Mutating a Nanobody Against a DUF4911 Domain Protein

The target, a DUF4911 domain-containing protein from unclassified Desulfobacteraceae: METIRKYYRAERKDIGFLRFIFEACDGIAVLTTLDPAQGRVVLCIAPGCESEAEMVLQCTNIRMEEITEGETTWR

The starting nanobody: QVQLVESGGGLVQAGGSLRLSCGASGTFDRIGIMGWYRQASGKQRELVASITLTIHPKYADSVKGRFTISRDNAKNTVYLQMNSLKPEDTAVYYCKASVNLNGEILDYWGQGTQVTVSS

Co-folded model of the target and the binder:
Amino acid sequence: METIRKYYRAERKDIGFLRFIFEACDGIAVLTTLDPAQGRVVLCIAPGCESEAEMVLQCTNIRMEEITEGETTWR
Amino acid sequence: QVQLVESGGGLVQAGGSLRLSCGASGTFDRIGIMGWYRQASGKQRELVASITLTIHPKYADSVKGRFTISRDNAKNTVYLQMNSLKPEDTAVYYCKASVNLNGEILDYWGQGTQVTVSS
């Protein structure tokens, strides 16, 4: 089974928090920063964990915009 | 700065219950994780329970089934319901919060509250 990838734009000040939160959630998803200056991130969700990951995002109350698959360049 | 104030500690007989509270105040964008650690005399501080946001609790094996952590985000307060207390639970209990402030994750600790369980 493959991970599910969802791409987001978030404010730069919130990216570290989002990553920190998912690190604390026992492997349901991993948030990776694609472009910190533009706030582009990818959430790699474990199979079957889409609803849990969405609930975590909602509970952060952080404004995010889902975007199309972005650049794979890392910084 | 963030201040954490614990309450609810005290002396209780084995088998009894206590409920700890910890309120957070000060300057921060969001609190991500709140939790409880304890330190018995002569021992290292150890995690008892933590909760991420309001939805993802974790417990030390020694307290599973007896302790319940919960959190009220509107009050920035974390609770630890401690049931079926044992003398081995005697310790100073410290509240910890990990917060986001201006893109940084910062950890804060309370001053601690004593829990003593007599046999």
């Amino acid at each position: 089974m493959e991970t599910i990838r969802k791409y987001y734009r978030a404010e730069r000040k919130d990216i570290g928090f989002l990553r920190f939160i998912f690190e604390a959630c026992d492997g349901i998803a991993v948030l990776t920063t694609l472009d910190p200056a533009q706030g582009r991130v990818v959430l790699c969700i474990a199979p079957g964990c889409e609803s849990e990951a969405e609930m975590v995002l909602q509970c952060t109350n952080i404004r995010m915009e889902e975007i199309t698959e972005g650049e794979t360049t890392w910084r | 700065q963030v201040q954490l104030v614990e309450s609810g500690g005290g002396l209780v007989q084995a088998g009894g219950s206590l409920r700890l509270s910890c309120g957070a105040s000060g300057t921060f964008d969001r609190i991500g994780i709140m939790g409880w650690y304890r330190q018995a005399s002569g021992k290292q501080r150890e995690l008892v329970a933590s909760i991420t946001l309001t939805i993802h609790p974790k417990y030390a094996d020694s307290v599973k089934g007896r302790f319940t952590i919960s959190r009220d985000n509107a009050k920035n307060t974390v609770y630890l319901q401690m049931n079926s207390l044992k003398p081995e639970d005697t310790a100073v209990y410290y509240c910890k919060a990990s917060v986001n402030l201006n893109g940084e994750i910062l950890d804060y600790w309370g001053q601690g509250t004593q829990v003593t369980v007599s046999s």

The site is a largely helical surface of the target. F17, F20, I21, A24, C25, M55, V56 and C59 form a nonpolar patch, with charged K13, D14 and D26 nearby. The nanobody meets it with CDR1 (R30, I33), CDR2 (T52, L53, I55, H56, K58) and CDR3 (S98, N100, I105). Numbering runs sequentially along each chain, not by an antibody scheme. All structures and outcomes here are model predictions, not measurements. Each design is built from, and compared with, the best so far, called the working design.

The first design makes R30->D and G32->Q in CDR1. R30 forms a salt bridge with target D14, packs against F17 and I62, and hydrogen bonds to the T60 and N61 backbone, while G32 only grazes F17 and I21. The result is a large predicted loss, and the pair is dropped. The model cannot place this nanobody reliably. Aspartate might repel target D14, or glutamine might not fit where glycine does.

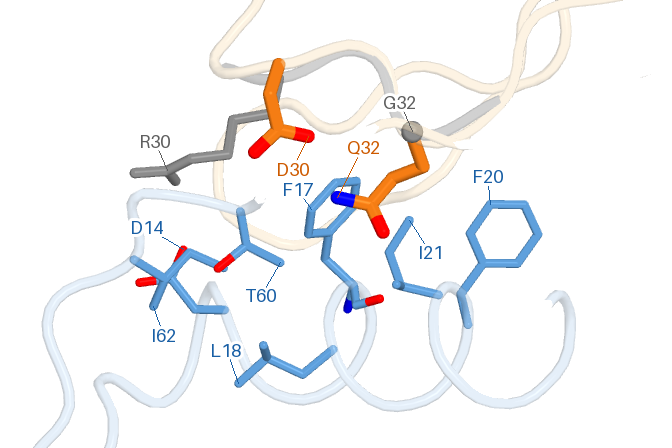
R30->D and G32->Q laid onto the earlier pose near target D14, F17 and I21, with old side chains gray, new ones orange and target residues blue. In every panel, a dashed line is a polar contact in that particular model; the description keeps to bonds found in a majority of the models.

T52->V changes a CDR2 residue resting on target I21, A24 and C25. Predicted binding is improved, and this becomes the working design. Valine keeps the same neighbors, although binder H56 stops packing against target D26. Swapping a hydroxyl for a methyl preserves the shape and probably suits these nonpolar surroundings better.

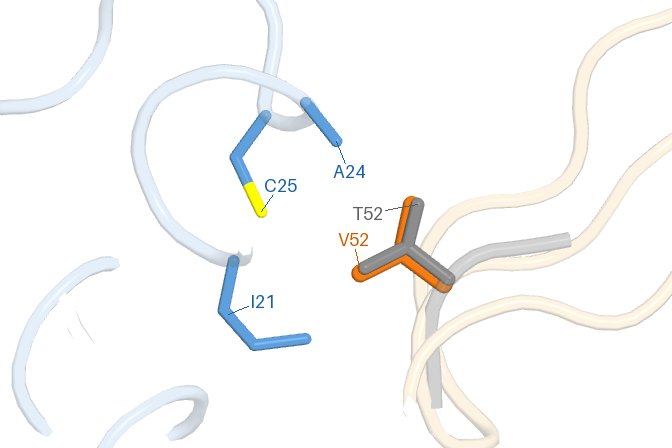
T52->V beside target I21, A24 and C25.

Nearby, I55->P replaces a side chain lying against target M55, V56 and C59. The design scores far below the working design. Proline makes no lasting contact, and binder R30 loses its salt bridge. The ring likely lacks the reach of isoleucine and may distort the loop.

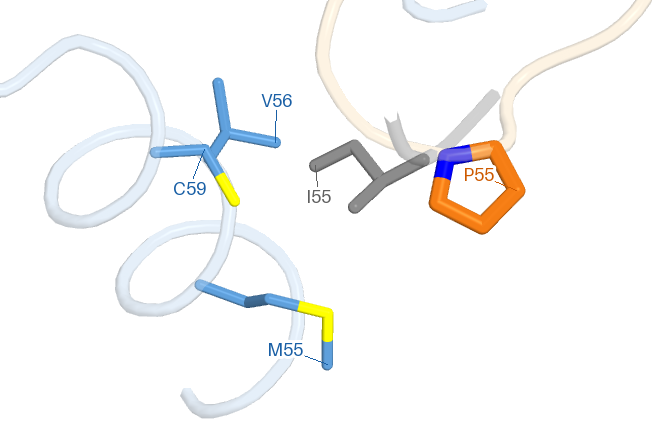
I55->P beside target M55, V56 and C59.

The next design combines V52->A and K58->V. V52 covers target I21, A24 and C25, while K58 pairs with D26 and hydrogen bonds to the A24 backbone. The combination is computed to be strongly unfavorable. A52 now only brushes target A24 and C25, and V58 only A24. Lost packing and lost polar bonds may both contribute.

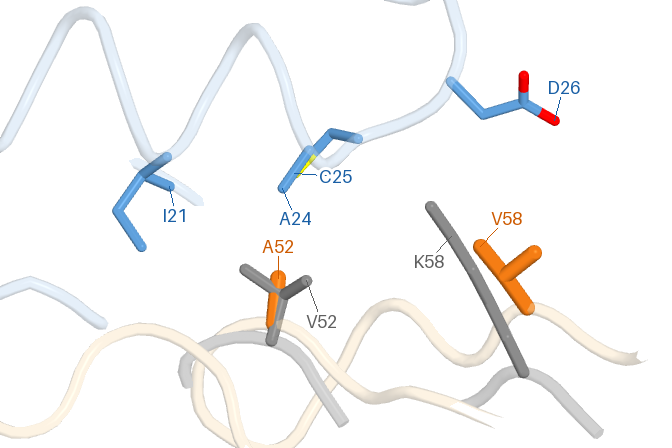
V52->A and K58->V near target I21, A24, C25 and D26.

I55->V shortens the side chain on target M55, V56 and C59 by one carbon. Predicted binding is essentially unchanged, so I55 stays. Valine reaches the same residues, suggesting that the extra carbon is dispensable.

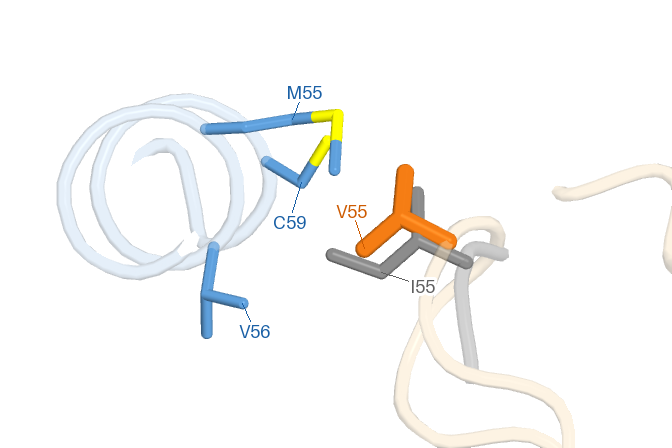
I55->V beside target M55, V56 and C59.

G32->R puts a long, charged side chain where glycine lightly touches target F17 and I21. This is predicted to be severely deleterious, and no dependable binding mode emerges. There may be no room for arginine, or the loop may need the backbone freedom of glycine.

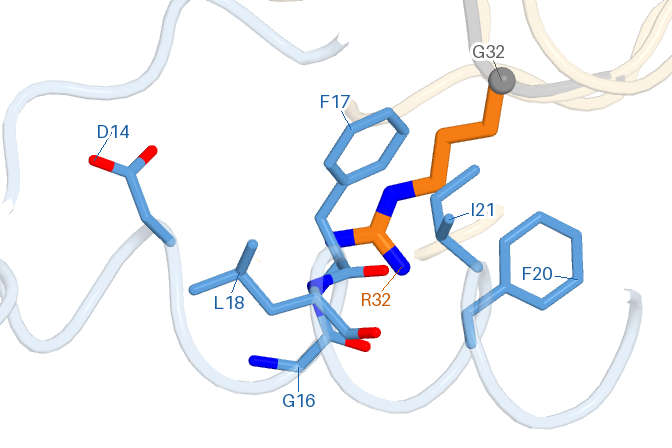
G32->R laid onto the earlier pose near target F17, F20 and I21.

K58->V now appears alone, replacing the lysine bonded to target D26 and the A24 backbone. Predicted binding is reduced, and K58 is retained. Valine has neither the charge nor the length for those bonds and makes no persistent contact. The loss is smaller than with V52->A included, which implies that the alanine carried its own cost.

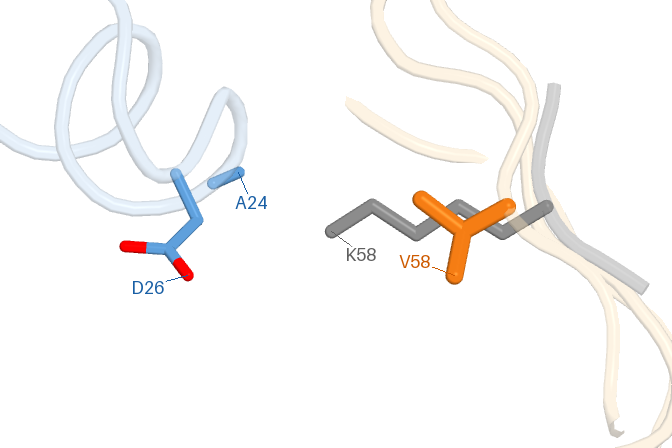
K58->V near target A24 and D26.

I55->H offers a polar ring to target M55, V56 and C59 in place of isoleucine. It scores below the working design. Histidine keeps target M55 and C59 but misses V56. Taken with proline and valine, this suggests a preference for a branched, nonpolar side chain.

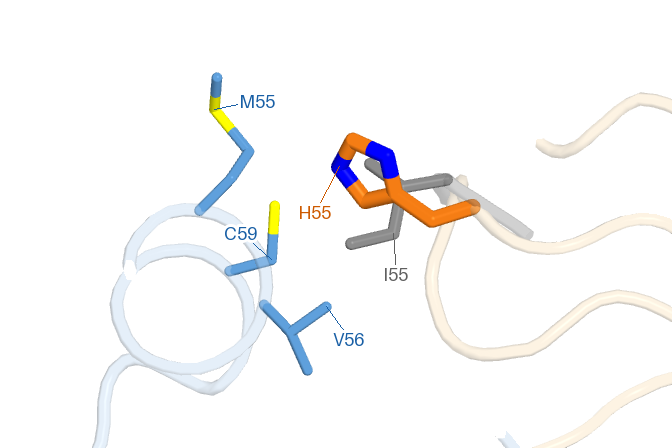
I55->H beside target M55, V56 and C59.

I33->V and H56->M alter residues that touch target F20 and C25, respectively. Together they give a predicted gain, and both enter the working design. V33 still meets target F20, while M56 keeps C25 and also reaches E52. Flexible methionine may fit this edge better, but neither mutation is tested alone.

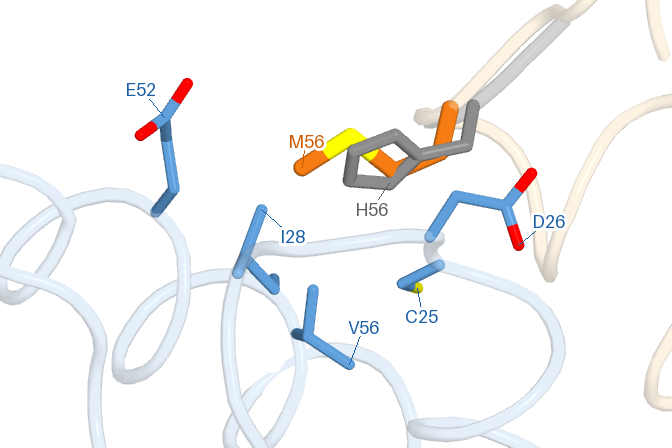
H56->M near target C25, D26 and E52.

G32->V and I55->S change the glycine near target F17 and I21 and the isoleucine on M55, V56 and C59. Predicted binding is sharply reduced, and the docking becomes uncertain. Valine could crowd CDR1, while serine would offer little nonpolar surface to the target.

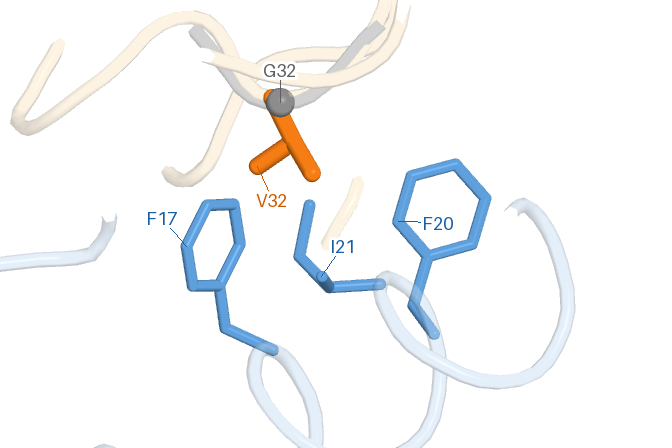
G32->V laid onto the earlier pose near target F17, F20 and I21.

Another design pairs I31->F with L53->E. I31 skims target F17, and L53 sits against I21 and C59. The pair scores far below the working design and has no trustworthy placement. Burying a carboxylate in the nonpolar patch is a plausible cause, although the bulky phenylalanine may share the blame.

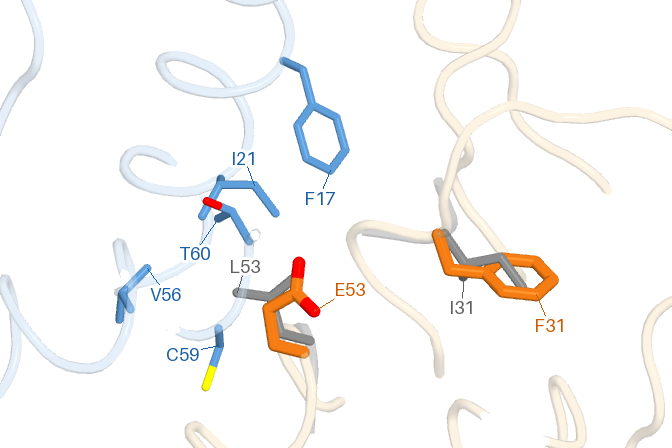
L53->E and I31->F near target F17, I21 and C59.

I55->V returns, on target M55, V56 and C59, together with I105->F in CDR3, where isoleucine spans target F17 and F20. The outcome is a predicted loss. V55 keeps its partners and F105 adds target G16, but binder R30 loses target T60, N61 and I62. Because I55->V was neutral earlier, the larger ring is the likelier cause.

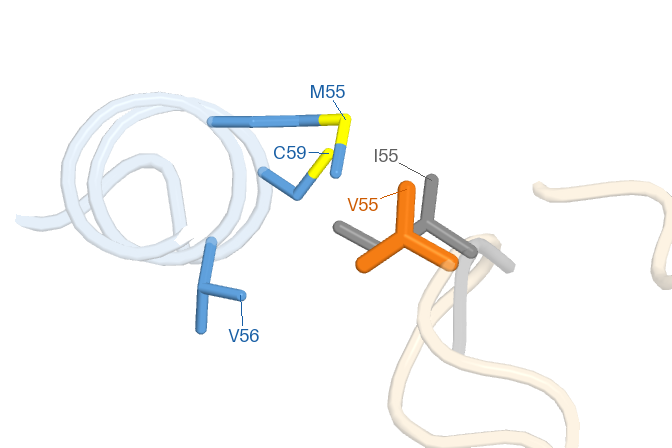
I55->V beside target M55, V56 and C59.

R30->H and N100->S replace the arginine linking target D14, F17 and the T60 to I62 stretch, and an asparagine on F17. The pair is predicted to be roughly neutral and is not adopted. H30 still packs on target F17 and I62 without the salt bridge or backbone bonds, and S100 stays on F17. Those polar bonds may be dispensable, unless serine compensates for them.

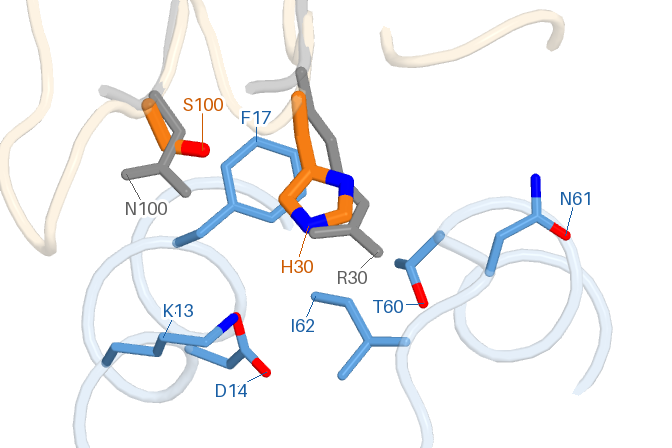
R30->H and N100->S near target D14, F17 and I62.

G32->K and V33->P change adjacent CDR1 residues, the first grazing target F17 and I21 and the second resting on F20. They are computed to be highly unfavorable, with no well-defined complex. Proline may disturb the backbone, but the result also fits the pattern of large predicted losses whenever G32 is replaced.

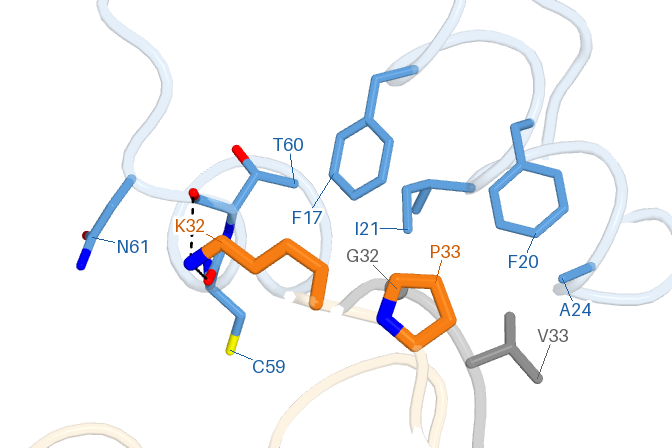
V33->P and G32->K near target F17, F20 and I21.

In CDR3, S98->F and N100->D replace small polar residues touching target F20 and F17, respectively. The pair is predicted to be beneficial and joins the working design. Each keeps its partner. Binder L53 gains target F17, K58 packs against D26, and R30 trades T60, N61 and I62 for a hydrogen bond to the K13 backbone. F98 may cover target F20 more fully, and D100 may complement the positive charge of target K13, but their contributions cannot be separated.

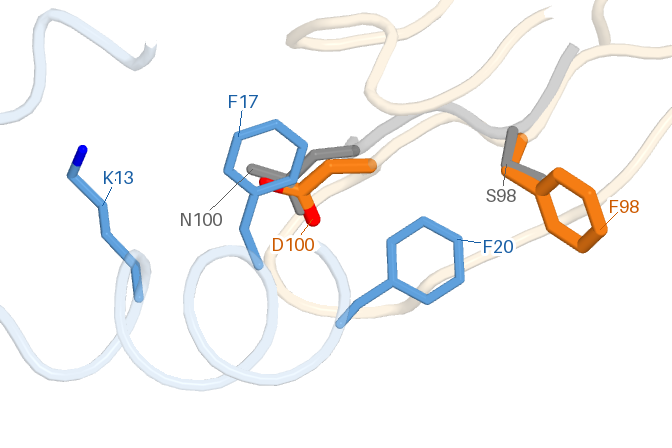
N100->D and S98->F near target K13, F17 and F20.

V52->I enlarges the residue on target I21, A24 and C25, while I105->M unbranches the one on F17 and F20. Predicted binding is reduced, so neither is kept. Both retain their partners, and binder K58 loses its packing on target D26. These contacts do little to explain the loss.

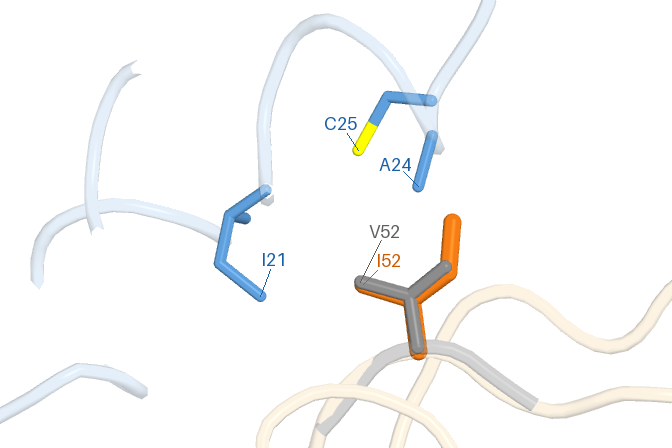
V52->I beside target I21, A24 and C25.

F98->L and I105->L substitute leucine for the ring on target F20 and the isoleucine on F17 and F20. This design scores below the working design. The same target residues are touched, so side chain shape may matter in ways that contacts alone do not reveal.

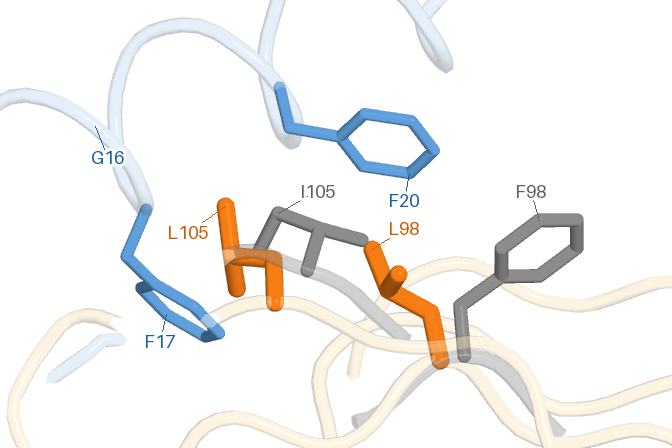
I105->L and F98->L near target G16, F17 and F20.

R30->K and I105->R change the arginine on target K13, D14 and F17 and the isoleucine across F17 and F20. A large predicted loss follows. K30 packs on target F17 and I62 but forms neither polar bond, and binder R105 and L53 both lose F17. Since an earlier design tolerates losing the salt bridge, a charge beside the target's aromatic rings is the stronger suspect.

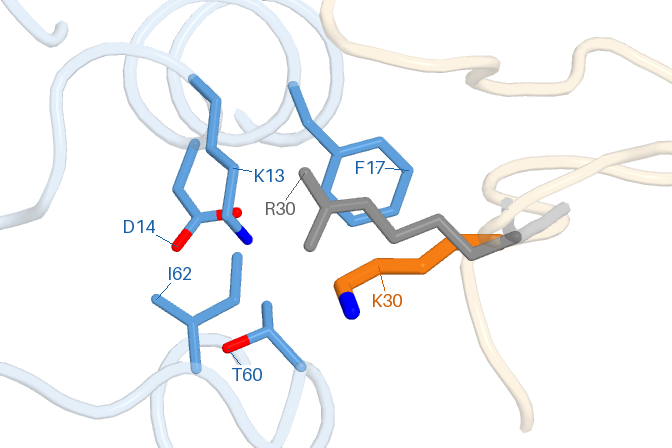
R30->K near target K13, D14, F17 and I62.

The best design overall carries I33->V, T52->V, H56->M, S98->F and N100->D. It scores far above the starting nanobody and has a confidently modelled interface, although M56 is no longer among its clear contacts.

Its sequence is: QVQLVESGGGLVQAGGSLRLSCGASGTFDRIGVMGWYRQASGKQRELVASIVLTIMPKYADSVKGRFTISRDNAKNTVYLQMNSLKPEDTAVYYCKAFVDLNGEILDYWGQGTQVTVSS

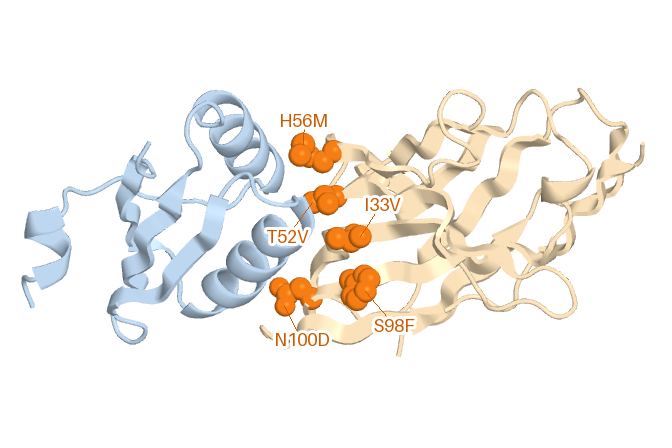
The final complex, with the target pale blue, the nanobody pale orange and the side chains that differ from the start as orange spheres.

Against this target, the predictions favor close-fitting nonpolar side chains. Binder position 52 prefers valine on target I21, A24 and C25, and position 55 takes isoleucine or valine on M55, V56 and C59, with binder L53 covering the adjoining patch. Target F17 and F20 are best served by binder I105, alongside V33, F98 and D100, which are supported only as members of pairs. At the rim, the predictions favor binder K58 opposite target D26, while position 30 accepts arginine or, with S100, histidine. They argue against replacing binder G32, putting proline or histidine at 55, and shrinking V52. With less certainty, they also disfavor changing I105 or bringing charge into the nonpolar patch at 53.